# Reading an antibody interface with PqqA binding protein

The starting design is an antibody Fv directed at PqqA binding protein from Gammaproteobacteria. All structures and binding effects described here come from computation rather than measurement. Numbering runs sequentially along each chain.

Target: MIENHHIINIAPLHRFQWEEAQQCFVILYPEGMVQLNPTAGEILRRCDGQRCVTDIVRDLQNTFPEGGNAIAADVSDFLEAAQEHGWISIK

Starting design: VH: EVQLQQSGAELVRPGALVKLSCKASGFSFSISSFHWVKQRPEQGLEWIGWIRLRNGFIIYDPRFRGKASITADTSSNTAYLQLSSLTSEDAAVYYCATLIIYEEEYDYYWGQGTTLTVSA VL: DIQMTQSPSSLFASLGGKVTITCKASQDILDLLAWFQHKPGKGPRLLIHYADELAPGIPSRFSGSGSGRDYSFSISNLEPEDIATYYCLQALKAHTFGGGTKLEIK

Predicted starting complex, target first:
């Protein structure tokens, strides 16, 4: 389970980047490409191997104040799914 | 140790249907992906399709739609390739493969291949 | 959907020499290009992924380069164990192998 103190990074062998042709963020991995919705992209761009979950949530709340208290749950739900897909690693 | 054990050689008649199997051990089957590859001596390797077991998503090469059907059974840790309406062009060696990632290393693991012969 | 054109279809080379194989994609594949070695009786062996990154345990005499649609693969200091057929594979949409290159060494 991902906890608030866990530091989140993009998993080995995966590349997170913006794609102009698709106008979205993507994850590249050895078996393909995943197109990301804007929310997933904003969360993953903060998964830098230095921020913990709490830091990610705080940064997103500062950047998108309209998201309010829902951001923490959205981040938690997304990070659980991302871990299940193997896109992120925890320190 | 990762192992993919494929079913034995098949000799079948034109127009028939065959189901090939690939039994996995040594890794977590239910979160893996499995690829099927056709190999003919003069035509090289052809990717048939892929099943991602985590969500059941399947992709086929367009040339194999209607010919191939990929399924899996998590209770037996076995992936399957079904081929229908067999012709001499389906005679080949068929491989299953999976990509295994551990730590920061990865490799493709391949079954031993299943030879399919289609009699005239 | 994505076509892969691999050249040449066969090669003869000398021990200790160097060979280069190319693959051209029908569209940009974002460096999602792998190179495999295939020997009779064995499954293909991954050599290079992401166009230019060596797979674990692969000697540095193997190399890859390229981007967009145009990719190259080279083997230097050829050894007898390099006798094999080599394939590129695009992994962006579905997967497509190149036609293969049979390498023989004399």

The design sits around target loop residue E31, which hydrogen-bonds to heavy-chain S33 and H35 and, through its backbone, to light-chain H95. CDR-H3 lies against target P12, L13 and P30. Light-chain Y50 hydrogen-bonds to the backbone of target L13, L28 and Y29, and light-chain E53 forms a salt bridge with target R15. Each mutant is made from the best design so far, the incumbent, and compared with it.

## 1. Heavy-chain S32Y

For heavy-chain S32Y, the computed result is much weaker binding. The CDR-H1 serine has no lasting target contact, and the mutant cannot be placed reliably. Tyrosine may be too bulky beside heavy-chain S33, which helps hold target E31.

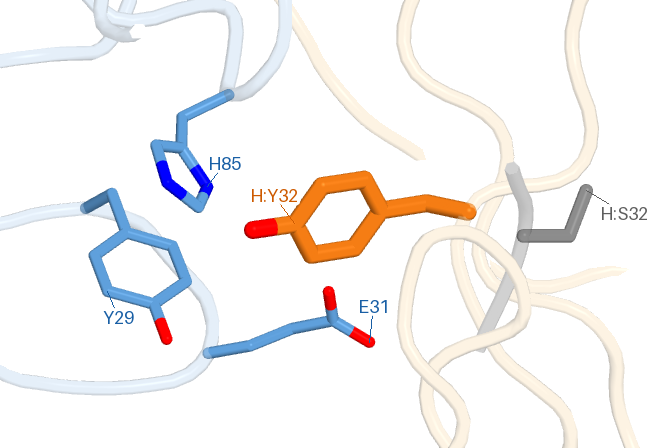
Heavy-chain S32Y is laid onto the earlier pose, with the old side chain gray, the new one orange, and target Y29, E31 and H85 blue. Dashes in these pictures mark polar contacts in a single prediction; the description keeps to bonds found in a majority of the models.

## 2. Heavy-chain S33D and light-chain Y50F

The mutant with heavy-chain S33D and light-chain Y50F is predicted to lose affinity. Its pose is uncertain. Aspartate puts a negative charge where serine bonded to the acidic target E31, while phenylalanine lacks tyrosine's hydroxyl for bonding to the target backbone. Either edit could be responsible.

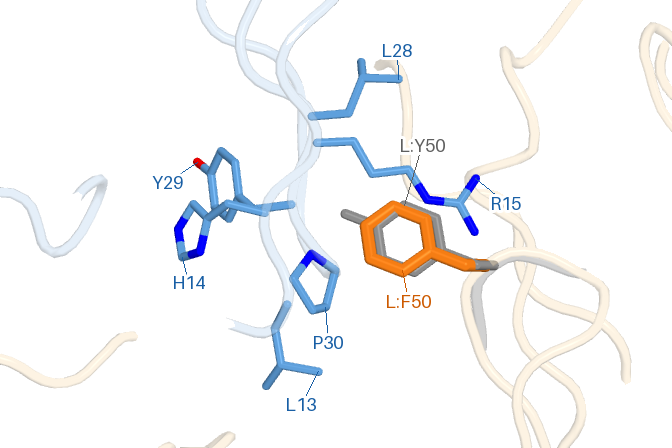
Light-chain Y50F is shown with target L13, H14, R15, L28, Y29 and P30.

## 3. Heavy-chain S28T

With heavy-chain S28T, modelled affinity is similar to the incumbent's. Neither side chain engages the target steadily from this CDR-H1 position, so the added methyl group probably has little to act on. The starting design stays.

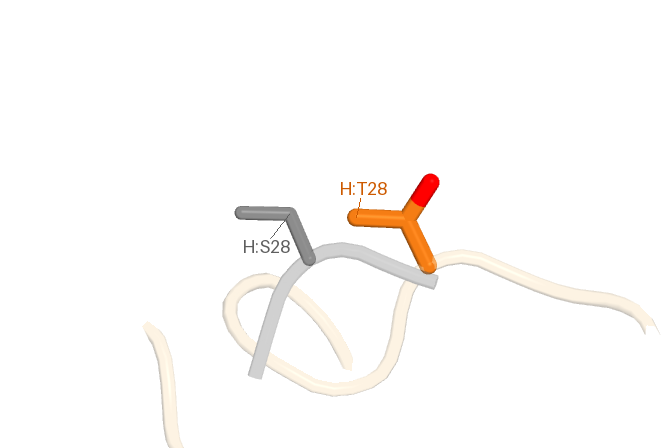
Heavy-chain S28T is shown with no target residue close enough to draw.

## 4. Heavy-chain I101Y

The heavy-chain I101Y form is expected to grip the target more tightly. In CDR-H3, isoleucine rests against target L13. Tyrosine keeps that contact, takes over from heavy-chain L99 against target P30, and hydrogen-bonds to target E31. A ring tipped with a hydroxyl plausibly suits this nonpolar patch beside a carboxylate. The mutant becomes the incumbent.

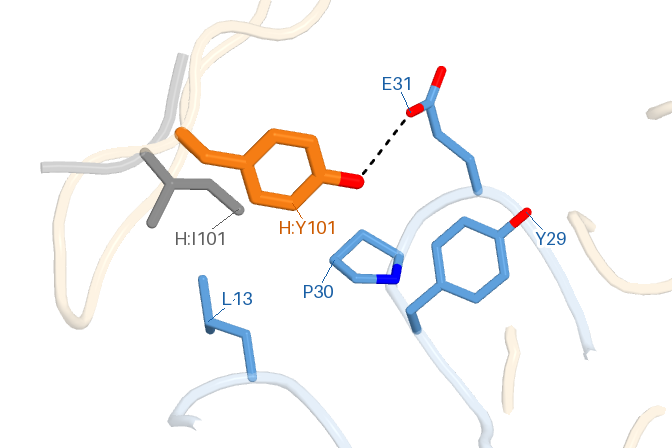
Heavy-chain I101Y is shown with target L13, Y29, P30 and E31.

## 5. Heavy-chain E103G and light-chain K93N

For heavy-chain E103G with light-chain K93N, computation gives tighter binding. The CDR-H3 glutamate only grazes target P12, and glycine grazes target P12 and L13. In CDR-L3, neither lysine nor asparagine makes a steady contact here. The contacts do not explain the gain, and neither edit can take sole credit. Both are carried forward.

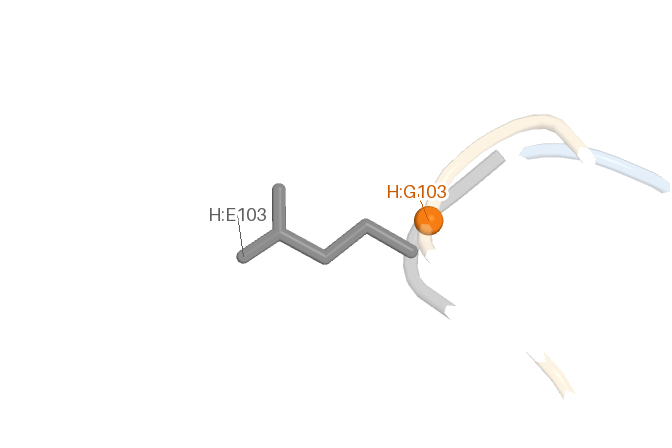
Heavy-chain E103G is shown with no target residue in drawing range.

## 6. Light-chain L30H

The light-chain L30H mutant loses predicted affinity. Leucine in CDR-L1 lies against target E19 and L28. Histidine keeps both contacts, hydrogen-bonds to target E19 and reaches target M33. Extra contacts need not pay off, perhaps because polar groups must shed water to make them. The edit is set aside.

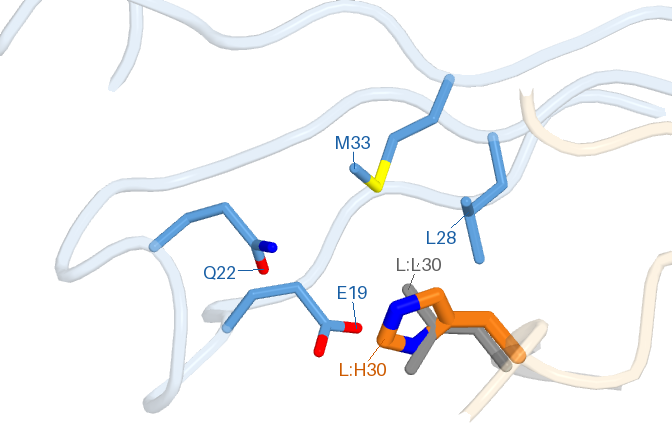
Light-chain L30H is shown with target E19, Q22, L28 and M33.

## 7. Heavy-chain Y101K and Y106P

With heavy-chain Y101K and Y106P, modelled affinity falls far below the incumbent's. Both tyrosines cover target L13 and P30, and heavy-chain Y101 also bonds to target E31. No dependable pose emerges for the mutant. Lysine offers no flat ring and proline may distort CDR-H3, but their effects cannot be separated.

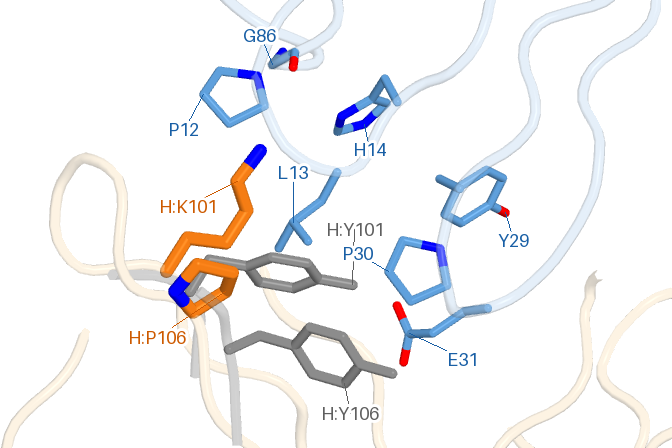
Heavy-chain Y101K and Y106P are shown with target P12, L13, H14, Y29, P30, E31 and G86.

## 8. Heavy-chain G103N and light-chain Y50F

The form with heavy-chain G103N and light-chain Y50F is predicted to hold the target about as tightly as the incumbent. Asparagine loses glycine's faint contacts. Phenylalanine gives up the backbone hydrogen bonds but nestles against target L13, R15, L28, Y29 and P30.

The ring may therefore matter more than its hydroxyl, which casts suspicion on heavy-chain S33D in mutant 2 without isolating it. Neither edit is kept.

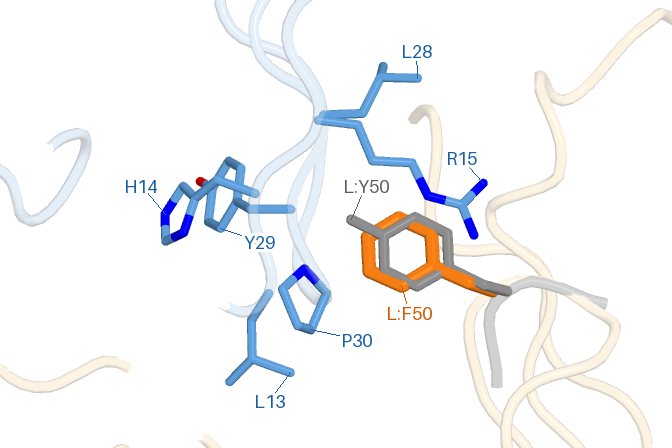
Light-chain Y50F is shown among target L13, H14, R15, L28, Y29 and P30.

## 9. Heavy-chain Y101I and E104D

For heavy-chain Y101I with E104D, computed binding is weaker. Isoleucine retains target L13 but loses target P30 and the bond to target E31. Aspartate meets target P12 just as glutamate does. The missing tyrosine contacts are a plausible cause, though the shorter acid may contribute.

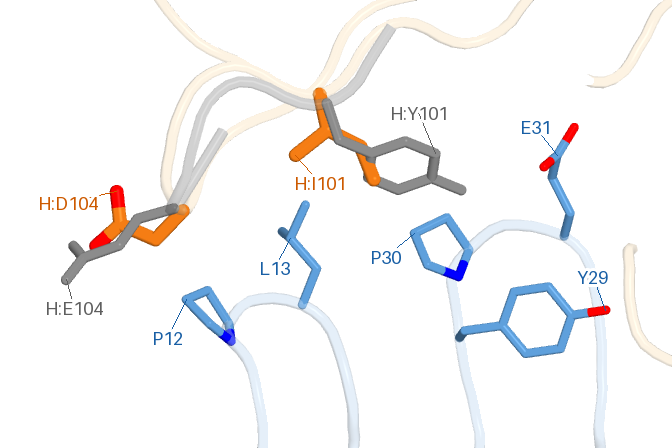
Heavy-chain Y101I and E104D are shown with target P12, L13, Y29, P30 and E31.

## 10. Heavy-chain Y106A and light-chain L30H

The mutant with heavy-chain Y106A and light-chain L30H is predicted to gain affinity. Where tyrosine covered target L13 and P30, alanine only brushes L13. Histidine again adds a bond to target E19 and contact with target M33.

The surroundings also shift. Heavy-chain L99 regains target P30, and light-chain H49 meets target L13. Heavy-chain R52 trades its bond to target Y29 for one to the backbone of target H85, while heavy-chain E104 eases off target P12.

Mutant 6 differs only in lacking Y106A, so the alanine helps when the histidine is present, possibly by letting its neighbours settle. Both edits enter the incumbent.

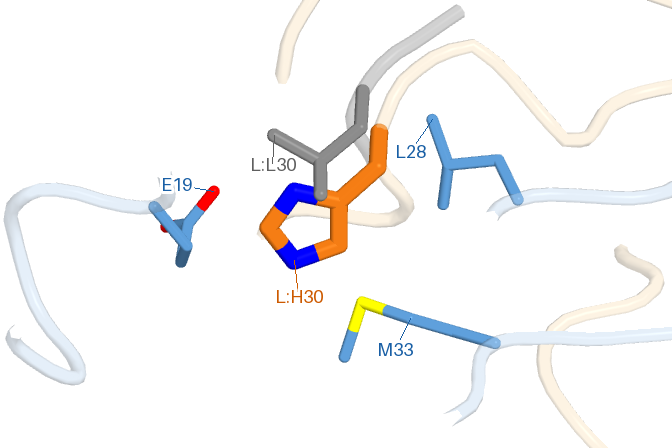
Light-chain L30H is shown with target E19, L28 and M33.

## 11. Heavy-chain N55G and Y101I

With heavy-chain N55G and Y101I, expected affinity stays near the incumbent's. Isoleucine again loses target P30 and E31. In CDR-H2, asparagine skims target H85, and glycine skims target E84 as well. Neighbouring heavy-chain R54 gains a bond to the backbone of target Q83 and contact with target G86, which may offset the lost tyrosine. The incumbent stays.

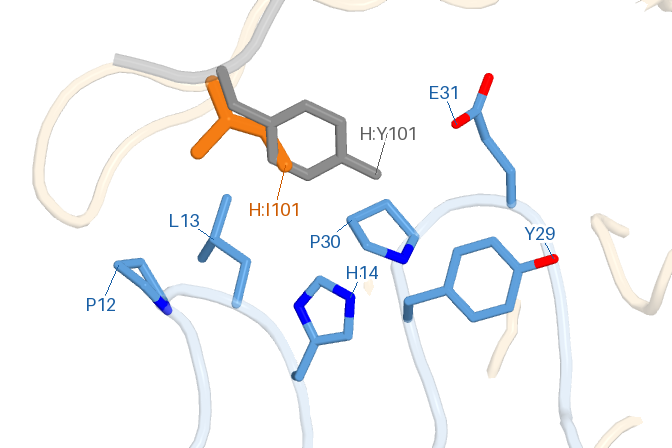
Heavy-chain Y101I is shown with target P12, L13, H14, Y29, P30 and E31.

## 12. Heavy-chain S32Y and E105V

The form with heavy-chain S32Y and E105V is modelled to grip far less tightly. Unlike serine, tyrosine reaches target H85 and G86, while valine, like glutamate, hardly meets target L13. Heavy-chain Y101 picks up target H14 and heavy-chain E104 regains target P12, but light-chain H30 loses target M33. These contacts do not account for so large a drop.

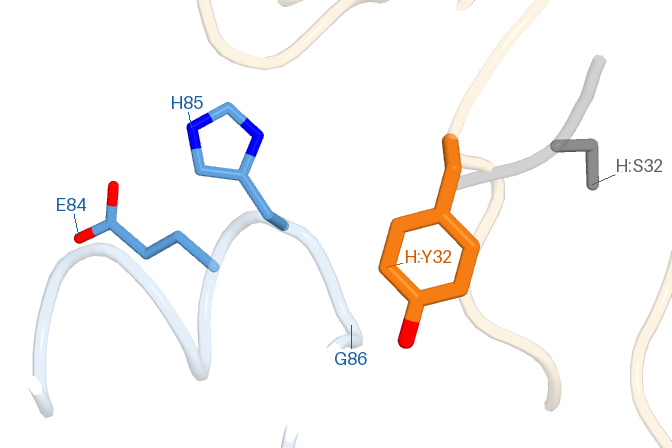
Heavy-chain S32Y is shown with target E84, H85 and G86.

## 13. Heavy-chain S32Y

For heavy-chain S32Y alone, computed binding is much weaker. Tyrosine again presses on target H85 and G86. Heavy-chain R54 and E104 gain packing against target E84 and P12, respectively, while light-chain N93 loses the bond it now makes to the backbone of target M33.

This edit is thus enough to cause a large predicted loss without E105V. It fares badly in every setting tried, suggesting that its bulk disturbs how the antibody seats.

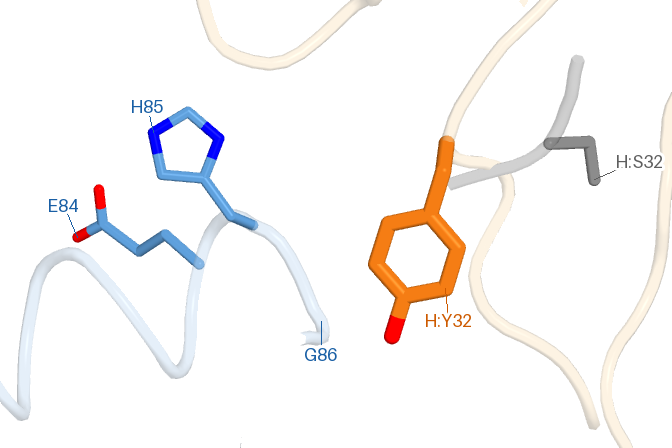
Heavy-chain S32Y is shown beside target E84, H85 and G86.

## 14. Heavy-chain F34T and N55G

The heavy-chain F34T and N55G mutant roughly keeps its predicted affinity. Neither phenylalanine nor threonine in CDR-H1 engages the target steadily, and glycine, like asparagine, only grazes target H85. Such marginal contacts fit the flat result. Neither edit is adopted.

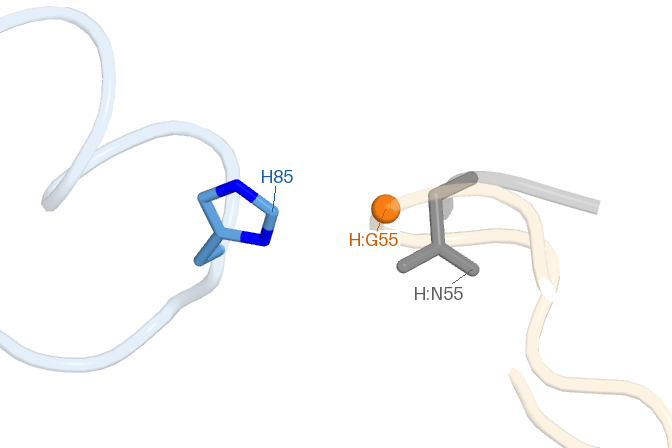
Heavy-chain N55G is shown with target H85.

## 15. Heavy-chain E104F and light-chain L32V

With heavy-chain E104F and light-chain L32V, modelled affinity is lower than the incumbent's. Phenylalanine rests on target P12, which glutamate only brushes. The shorter valine, however, reduces leucine's packing against target L28 and G32 to glancing contacts. The backbone of target E31 also loses its bond to light-chain H95 and gains one to the backbone of light-chain N93. Looser light-chain packing may be the cost, though neither edit is tested alone.

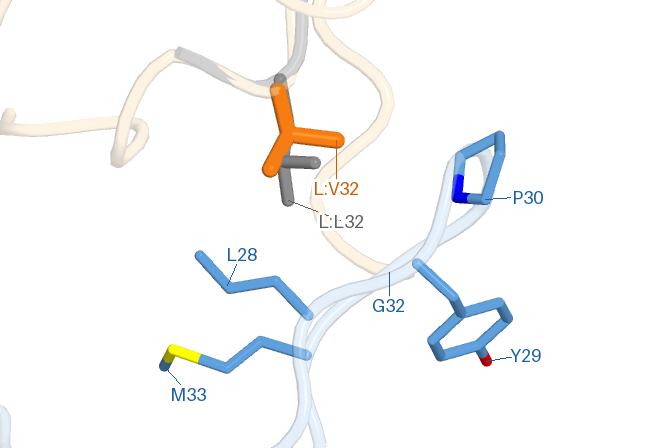
Light-chain L32V is shown with target L28, Y29, P30, G32 and M33.

## 16. Heavy-chain F57I

The heavy-chain F57I form is expected to grip about as tightly as the incumbent. This CDR-H2 position makes no persistent target contact with either side chain, so its ring appears dispensable. The edit is not kept.

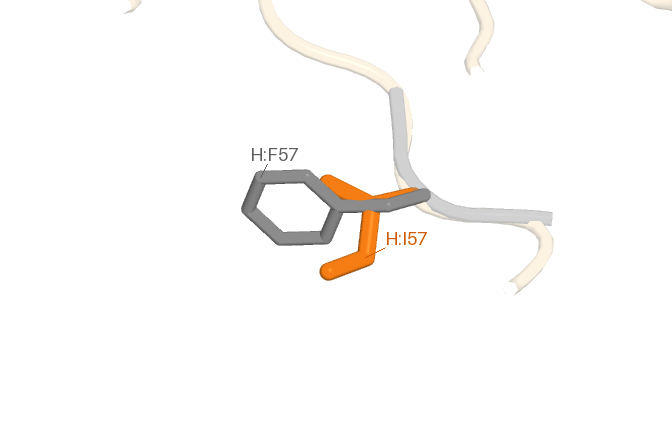
Heavy-chain F57I is shown with no target residue near enough to draw.

## 17. Light-chain L32F and Y50L

For light-chain L32F with Y50L, computation gives far weaker binding. In the incumbent, the leucine fits against target L28 and G32, while the tyrosine covers target R15, Y29 and P30 and bonds to the nearby backbone. The mutant has no trustworthy pose. Crowding from phenylalanine, loss of the tyrosine ring, or both could spoil this patch.

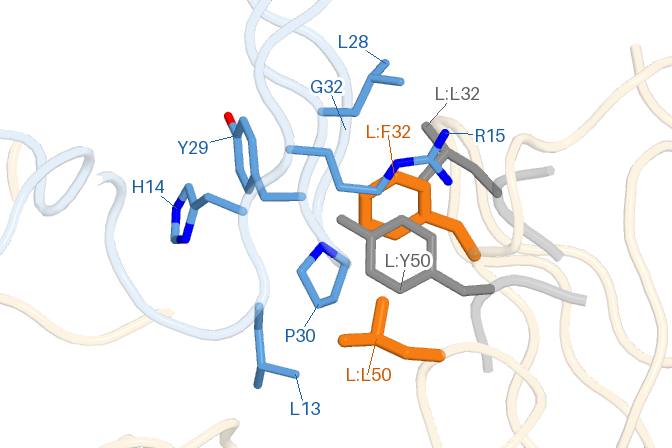
Light-chain Y50L and L32F are shown with target L13, H14, R15, L28, Y29, P30 and G32.

## 18. Heavy-chain E104Y and Y108N

The heavy-chain E104Y and Y108N mutant is predicted to lose affinity. The new tyrosine settles on target P12, while asparagine loses the old tyrosine's faint contact with target E31. Heavy-chain H35 stops packing against target E31, and light-chain N93 loses its bond to the backbone of target M33. Added packing at the edge may not repay a disturbance at the centre.

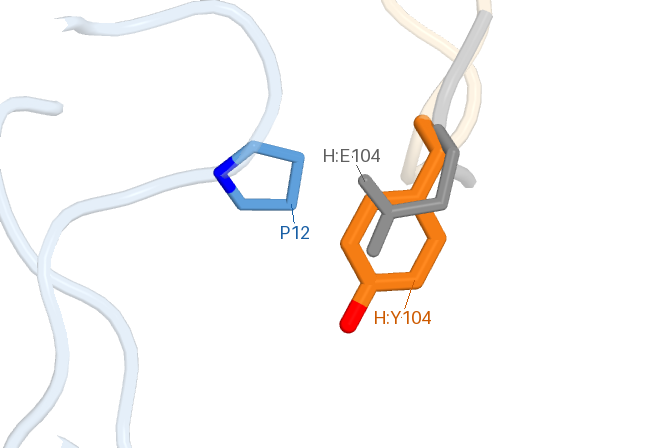
Heavy-chain E104Y is shown with target P12.

## The resulting design

The overall best is mutant 10, whose predicted binding is far better than the starting design's and whose interface is modelled with confidence. It carries heavy-chain I101Y, E103G and Y106A, with light-chain L30H and K93N.

Final design: VH: EVQLQQSGAELVRPGALVKLSCKASGFSFSISSFHWVKQRPEQGLEWIGWIRLRNGFIIYDPRFRGKASITADTSSNTAYLQLSSLTSEDAAVYYCATLIYYGEEADYYWGQGTTLTVSA VL: DIQMTQSPSSLFASLGGKVTITCKASQDIHDLLAWFQHKPGKGPRLLIHYADELAPGIPSRFSGSGSGRDYSFSISNLEPEDIATYYCLQALNAHTFGGGTKLEIK

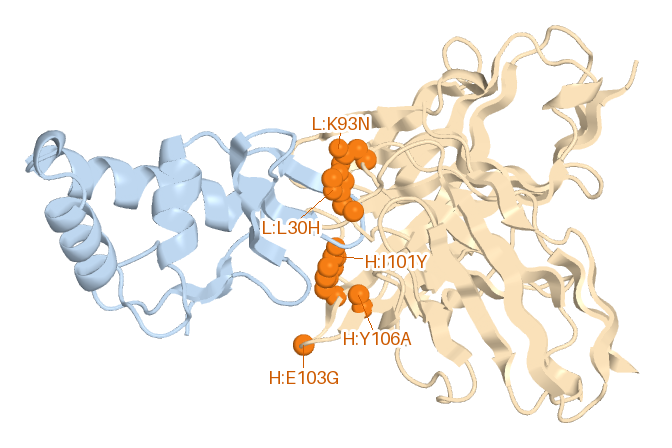
The final complex is shown with the target pale blue, the binder pale orange, and side chains that differ from the start as orange spheres.

## What this target wants from a binder

The predictions favor surrounding target E31 with hydrogen-bond partners: heavy-chain S33, H35 and Y101, plus light-chain H95 at its backbone. Tyrosine at heavy-chain 101 is the clearest individual gain and also covers target L13 and P30, although isoleucine is tolerated in a later design alongside heavy-chain N55G. Heavy-chain W50 and L99 supply nonpolar packing, while heavy-chain R52 and R54 bond to the backbone of target H85 and E84.

On the light chain, the favored designs keep leucine at 32, an aromatic ring at 50 and glutamate at 53, opposite target R15. Small side chains at heavy-chain 103 and 106 are favored in the pairings tried, glycine with light-chain N93 and alanine with light-chain H30. That histidine lowers predicted affinity when introduced alone.

The predictions argue most firmly against tyrosine at heavy-chain 32. Paired edits suggest more tentatively avoiding an acid at heavy-chain 33, lysine at heavy-chain 101 with proline at 106, and resizing light-chain L32. Neither pairing with an aromatic residue at heavy-chain 104 helps, despite added packing on target P12. A new contact appears useful only when the fit around target E31 and its neighbours is preserved.